Side-chain replacements in a minibinder against molybdenum cofactor guanylyltransferase

The target was molybdenum cofactor guanylyltransferase from Pseudomonadota.

Target sequence: MQFSNTPGITGLVLAGGAGRRVGGRDKGMLPWHGTPLAEHVCHRLRPQVEELWISCNRNTDFYARLSDRVFKDDLPGFEGPLAGIATAAPKLTTPLLLVCACDTPRVPVDLASRLSAPMQNPALQLCVAFDGEREQYLAAVLRREALPALRDYLARGERSVRGWYATLRRERVDFSDQEGCFDNINRIAPDN

Starting binder sequence: MEEVLKGLHDLYMAMRREGKDPERAKQLRAAVVAENAKIANDEEGLRKLLAKFREEFAKALREE

Folding the sequences together gives this model.
Amino acid sequence: MQFSNTPGITGLVLAGGAGRRVGGRDKGMLPWHGTPLAEHVCHRLRPQVEELWISCNRNTDFYARLSDRVFKDDLPGFEGPLAGIATAAPKLTTPLLLVCACDTPRVPVDLASRLSAPMQNPALQLCVAFDGEREQYLAAVLRREALPALRDYLARGERSVRGWYATLRRERVDFSDQEGCFDNINRIAPDN
Amino acid sequence: MEEVLKGLHDLYMAMRREGKDPERAKQLRAAVVAENAKIANDEEGLRKLLAKFREEFAKALREE
Repeated sequence: MQFSNTPGITGLVLAGGAGRRVGGRDKGMLPWHGTPLAEHVCHRLRPQVEELWISCNRNTDFYARLSDRVFKDDLPGFEGPLAGIATAAPKLTTPLLLVCACDTPRVPVDLASRLSAPMQNPALQLCVAFDGEREQYLAAVLRREALPALRDYLARGERSVRGWYATLRRERVDFSDQEGCFDNINRIAPDN
Repeated sequence: MEEVLKGLHDLYMAMRREGKDPERAKQLRAAVVAENAKIANDEEGLRKLLAKFREEFAKALREE
């Protein structure tokens, strides 16, 4: 009897940024081809995950309409994607967490399956997407048991996603077959 | 594919908001995850699931 298991995965869209490159606007709400950026991401992630969560610090009613659960950061004095992950971590009920930026509207529809396949090896704590040129730190699958240490990392004054990932047993997964899939939108489009 | 993905998301959220059976919304999600695990980017399979659950949801609302 052959077992083909895809471990349960919760998706977390990170929408808590200050929007500095978009004049302080909430980047996840910026329209792209007529639909907010975060909505594009949610549409593409929904079929890939058991639950879809959004980390955000504003416009919570908007994000609640796109997701199963919304979180505001609960780590005063800390900003950035790691604070959102740390806030979500104790509430996780699935063995894997998929993190995704809110501004990658072409994110792969096979992101979760491709990132989670190597995680059948229980020694791995992290798989991160590689686009052919660089790792996409906000397109990654994390093992739940690796998450408790994140609060200590942040408490030491560290804030780098790359730096935290370097402490984990990790692999990269190649997505260079999908050109432009991790292109992000970080400025106001001319047709807005 | 974009239309199917939007349709599935919108149906799921409508079933949660207006649904009489939250278990059915979970069943849609599980079926979609299972379908995607068989063949990623299986637009036709996902479209069939969308049509099936749309019809069932519409029937449930009419029986109210």

All structures and binding outcomes described here were predicted by computation, and none was measured.

The first mutant put arginine in place of Leu5, in the binder's first helix, and asparagine in place of Val32, in its second. Leu5 had rested against the target's His43, Arg44 and Pro47, and Val32 against the same proline. The pair was predicted to bind worse than the starting design, which remained the incumbent. The mutant could not be placed reliably on the target. Losing nonpolar cover around Pro47 may have hurt, but neither replacement was tested alone.

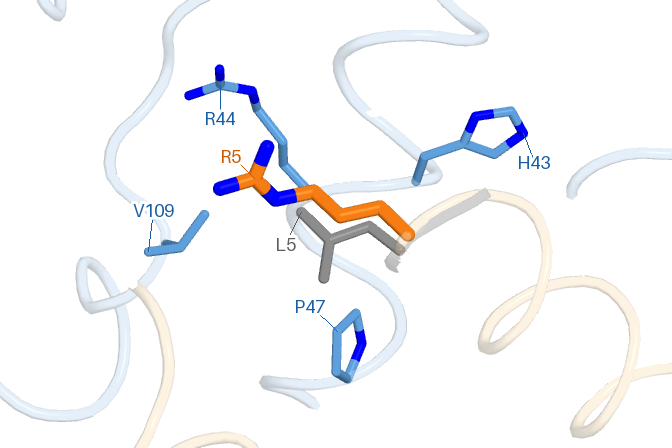
Arginine in place of binder Leu5, with the old side chain gray, the new one orange, and target residues His43, Arg44, Pro47 and Val109 blue. These views use one predicted model apiece and draw its polar contacts as dashes; the description keeps to bonds found in a majority of the models.

Next came aspartate in place of Lys6, a first-helix residue that lay against the target's His43. This was predicted to diminish binding greatly. No trustworthy bound arrangement emerged, but one possible reason was that a short, negatively charged side chain could not cover the histidine as the long lysine had.

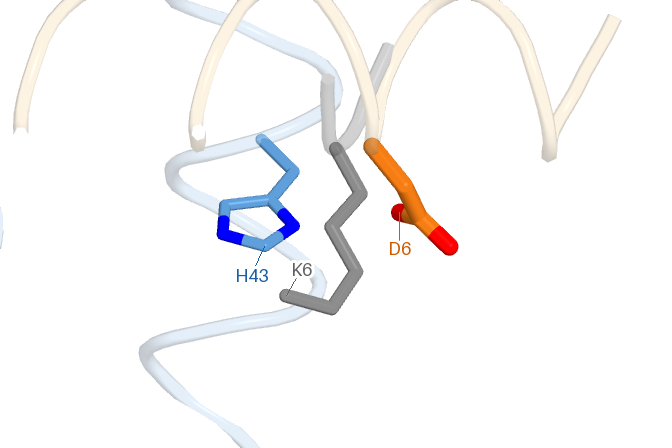
Aspartate in place of binder Lys6, shown with target His43.

The third mutant carried phenylalanine in place of His9 and arginine in place of Glu18, both in the first helix. His9 had touched the target's His43, Arg46 and Leu66, while Glu18 had no lasting contact. Predicted to bind better, this mutant became the incumbent. Phe9 kept the histidine's neighbors and added target Cys42, Arg18 found no regular partner, and binder Leu5 lost touch with His43. A more hydrophobic ring plausibly suited the patch around Cys42 and Leu66, although the gain could not be assigned to either replacement alone.

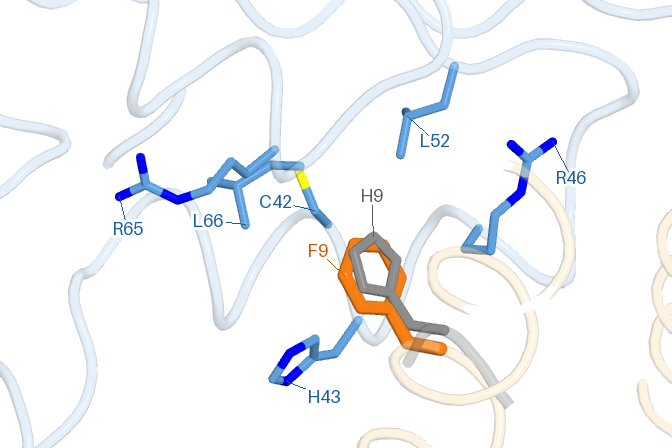
Phenylalanine in place of binder His9, among target residues including Cys42, His43, Arg46 and Leu66.

Glutamate was then tried in place of Tyr12, which reached from the first helix to lean on target Arg46 and hydrogen-bond to target Asp68. The mutant was predicted to bind worse than the incumbent. Glu12 formed a salt bridge with Arg46 but sat near the negative Asp68. Binder Arg29 gained a salt bridge to Asp68, binder Arg16 came close to the positive Arg46, and binder Asn36 stopped resting on target Pro47. With opposite target charges so close together, the repulsions probably outweighed the attractions.

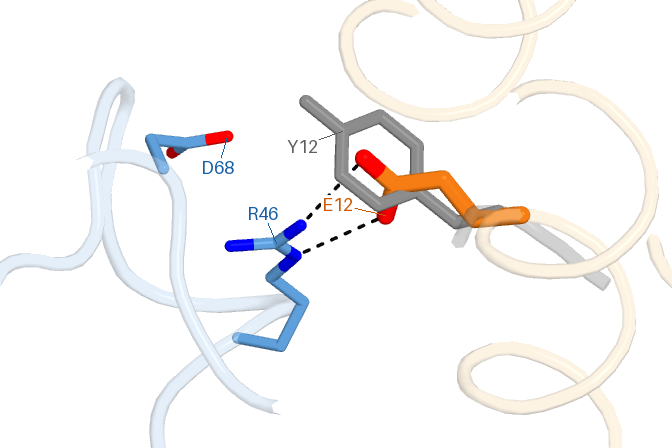
Glutamate in place of binder Tyr12, beside target Arg46 and Asp68.

Another mutant had methionine in place of the same Tyr12, the partner of target Arg46 and Asp68. It was predicted to bind far better and took over as the incumbent. Met12 gave up the hydrogen bond and lay against the target's Arg46 and Pro47. Elsewhere in the binder, Leu8 reached Pro47, Arg16 formed a salt bridge with target Glu51, and Arg17 hydrogen-bonded to the backbone of target Ser67. Binder Arg29 left target Glu50 but also escaped the like charge of Arg46. A flexible, uncharged side chain seemed to fit here better than a rigid ring or an acid, perhaps letting its neighbors settle too.

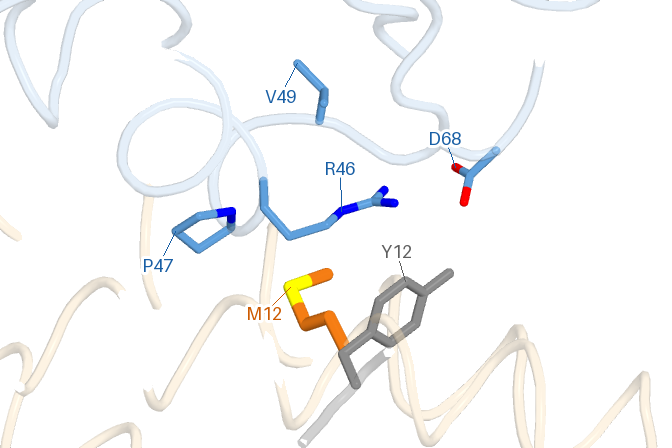
Methionine in place of binder Tyr12, with target Arg46, Pro47, Val49 and Asp68.

In the second helix, tyrosine went in place of Val33, which had contacted the target's Gln48, Val49 and Glu50. The replacement was predicted to diminish binding and was dropped. Tyr33 kept those contacts, reached target Thr6 and Ile9, and hydrogen-bonded to the backbone of target Pro7. Meanwhile, binder Arg16 traded its salt bridge with target Glu51 for a hydrogen bond to the backbone of target Asp68. The bulky ring may have shifted the binder at a cost greater than its new contacts repaid.

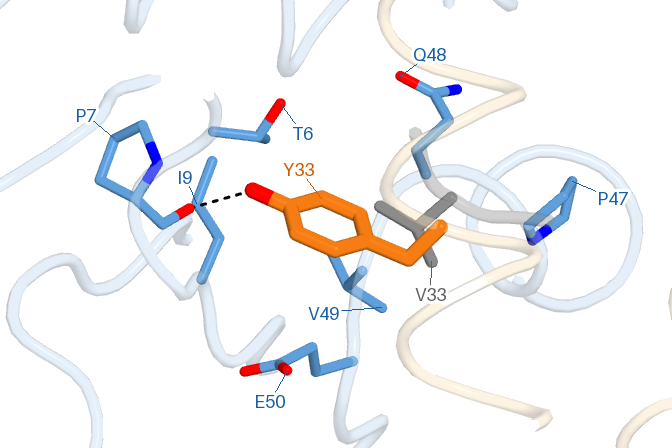
Tyrosine in place of binder Val33, with target Thr6, Pro7, Ile9 and Pro47 through Glu50.

The seventh mutant had methionine in place of Gly19, a binder loop residue with no persistent target contact. This was predicted to boost binding, and the mutant became the incumbent. Met19 made no stable contact either. Binder Arg29 regained its hydrogen bond to the backbone of target Glu50, along with its closeness to target Arg46, and binder Ala40 took over from Asn41 against target Val109. These shifts did not clearly explain the gain. Replacing a flexible glycine may have steadied the loop.

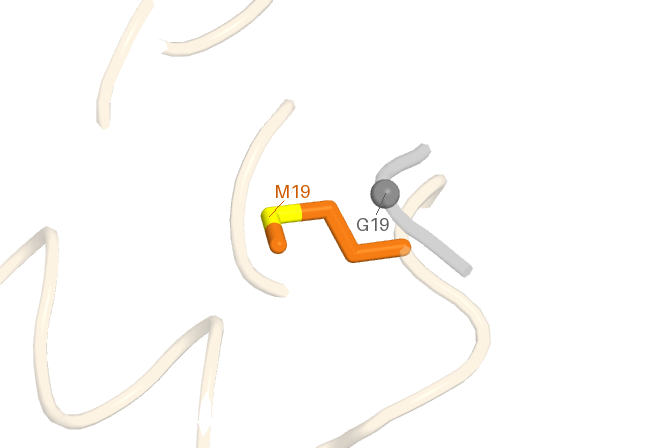
Methionine in place of binder Gly19, with no target residue near enough to draw.

Tyrosine in place of Phe9 added a hydroxyl to the binder ring that sat against target Cys42, His43, Arg46 and Leu66. Predicted binding was about the same, so Phe9 stayed. Tyr9 held all those contacts and hydrogen-bonded to the backbone of Leu66. That bond may only have repaid the cost of taking the hydroxyl out of water.

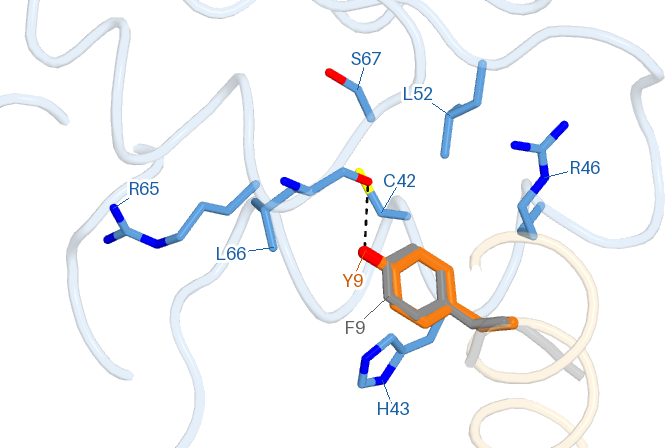
Tyrosine in place of binder Phe9, among target residues including Cys42, His43, Arg46 and Leu66.

Arginine was next put in place of Lys6, the binder's neighbor to target His43. The mutant was predicted to bind about as well as the incumbent and was not kept. Arg6 still lay against His43, though the salt bridge between binder Glu2 and target Arg44 disappeared. Set beside the aspartate result, this suggested that length, positive charge or both mattered at position 6.

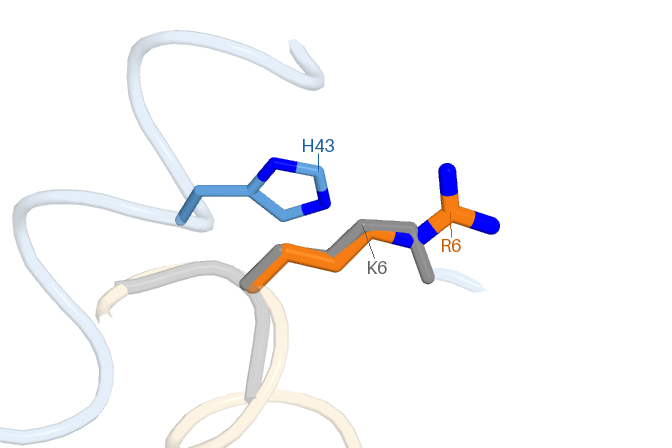
Arginine in place of binder Lys6, next to target His43.

The tenth mutant carried histidine in place of Arg17, a first-helix residue that by then hydrogen-bonded to the backbone of target Ala64. The prediction showed no real change in binding, and the incumbent stood. His17 had no consistent contact with the target, so the lost bond had probably contributed little.

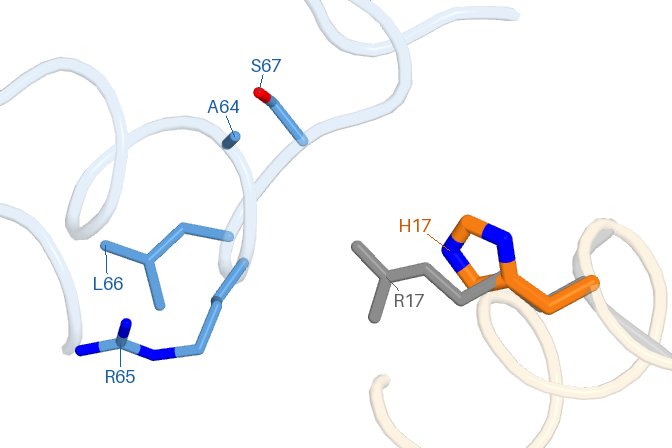
Histidine in place of binder Arg17, with target Ala64, Arg65, Leu66 and Ser67.

Tyrosine then went in place of Asn36, a second-helix residue that touched target Pro47 and hydrogen-bonded to its backbone. Binding was predicted to stay roughly level, and Asn36 was retained. Tyr36 spread over the target's Pro47, Gln48 and Val109 and bonded to the backbone of Val109. However, binder Leu5 lost Val109, and binder Glu2 lost its salt bridge to target Arg44, so gains and losses may have canceled.

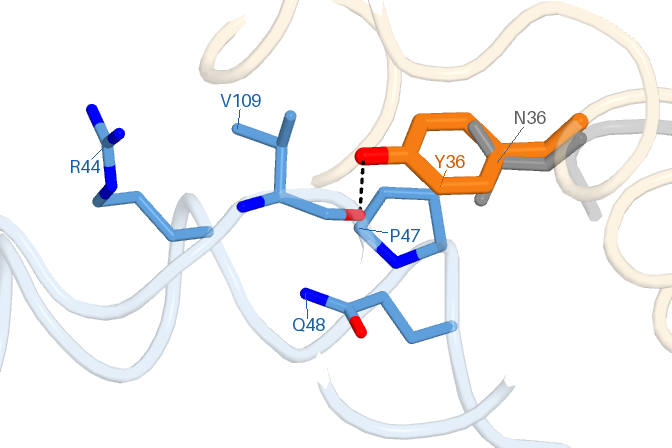
Tyrosine in place of binder Asn36, with target Arg44, Pro47, Gln48 and Val109.

The following mutant combined tyrosine in place of Asn36 with glutamine in place of Met13, in the first helix. Asn36 had engaged target Pro47, and Met13 had touched target Ser67. Together they were predicted to leave binding much as it was, and neither was carried forward. Tyr36 repeated its earlier contacts, while Gln13 hydrogen-bonded to target Arg46 and the backbone of Ser67. The binder's Arg17 and Arg29 lost their bonds to the target backbone, in what looked like an even exchange of polar contacts.

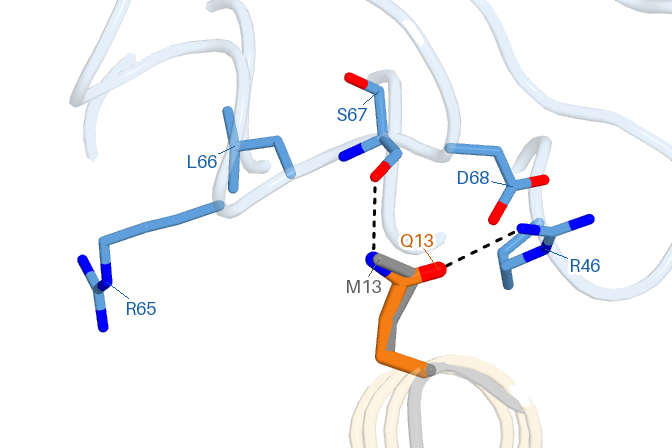
Glutamine in place of binder Met13, with target Arg46 and Arg65 through Asp68.

Phenylalanine was tried in place of Leu8, which met target Pro47 from the first helix. This mutant was predicted to bind much like the incumbent, which stayed. Phe8 touched the same proline, while binder Asn36 lost its hydrogen bond to that residue's backbone. The larger side chain apparently found nothing more to grip.

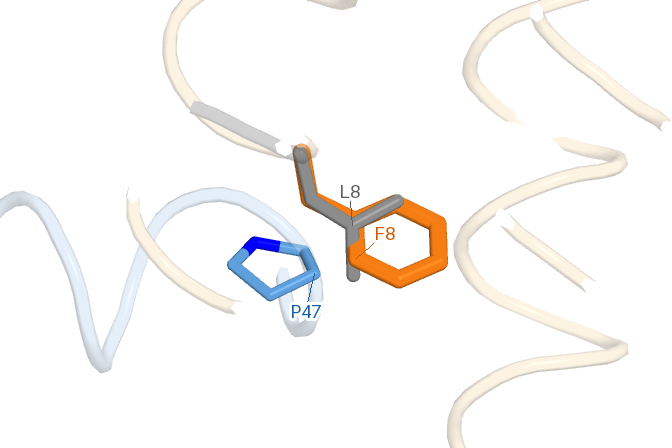
Phenylalanine in place of binder Leu8, beside target Pro47.

Alanine in place of Val33 shortened the binder side chain that met target Gln48, Val49 and Glu50. Little change in binding was predicted, and valine was kept. Ala33 reached only Val49. Binder Met13 and Val32 picked up target Leu66 and Pro47, respectively, while binder Asn36 lost its hydrogen bond and binder Ala40 left target Val109 and Asp110. Position 33 thus seemed to tolerate shrinking more readily than the bulk of tyrosine.

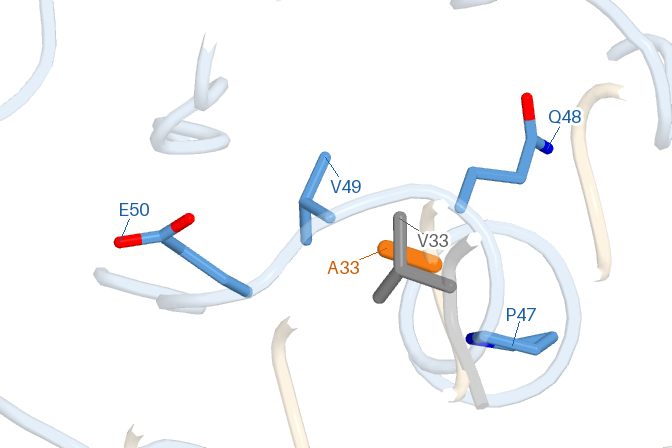
Alanine in place of binder Val33, with target Pro47, Gln48, Val49 and Glu50.

The fifteenth mutant had threonine in place of Glu2 and valine in place of Phe9. In the first helix, Glu2 had formed a salt bridge with target Arg44, and Phe9 had nestled against target Cys42, His43, Arg46 and Leu66. The combination was predicted to bind far worse. Thr2 held no lasting contact, Val9 reached only His43 and Arg46, and the binder's Arg17 and Arg29 lost their links to target Ala64 and Glu51. Because the Glu2 salt bridge had vanished in other mutants at little predicted cost, losing the ring was the likelier cause, though valine was never tested alone.

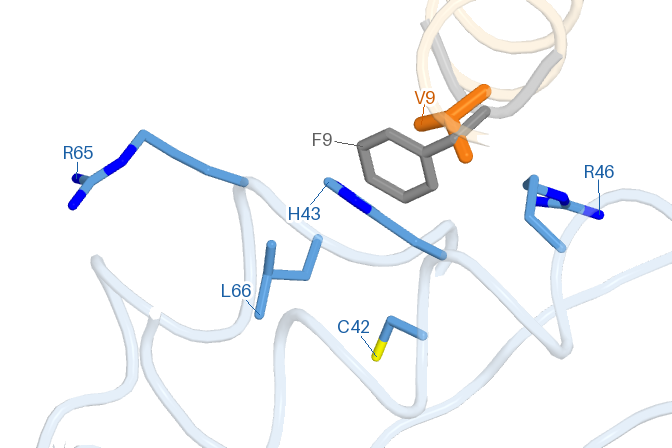
Valine in place of binder Phe9, with target Cys42, His43, Arg46, Arg65 and Leu66.

The best design overall was the seventh mutant, which was predicted to bind far better than the start and had a confidently modeled interface. It carried phenylalanine in place of His9, methionine in place of Tyr12, arginine in place of Glu18 and methionine in place of Gly19.

Final binder sequence: MEEVLKGLFDLMMAMRRRMKDPERAKQLRAAVVAENAKIANDEEGLRKLLAKFREEFAKALREE

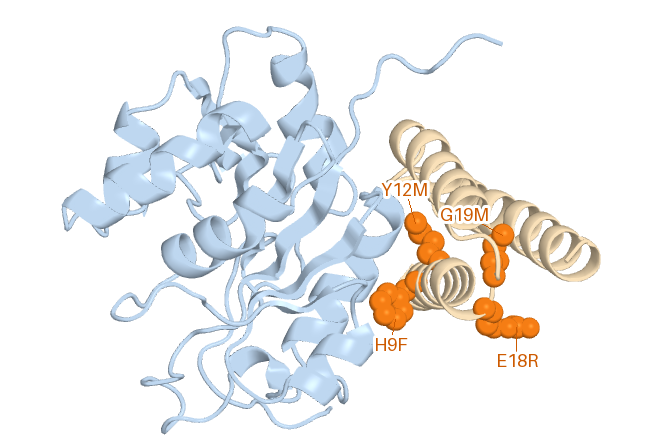
The whole final complex, with the target pale blue, the binder pale orange and the side chains that differ from the start as orange spheres.

Against this target, the predictions favored a binder with a nonpolar center: an aromatic ring, phenylalanine or tyrosine, at position 9 against target Cys42, His43, Arg46 and Leu66, and methionine at position 12 against target Arg46 and Pro47. They also favored a long, positive side chain at binder position 6, a small nonpolar one at 33, and methionine over glycine at 19, away from direct contact. Around this center, the binder's Arg16 and Arg29 paired with acidic target residues, while positions 8, 13, 17 and 36 tolerated the alternatives tried. The predictions argued against acids at binder positions 6 and 12, a bulky ring at 33, polar replacements at 5 and 32 together, and the joint loss of Glu2 and the ring at 9. Extra contacts or hydrogen bonds were not enough by themselves to improve predicted binding.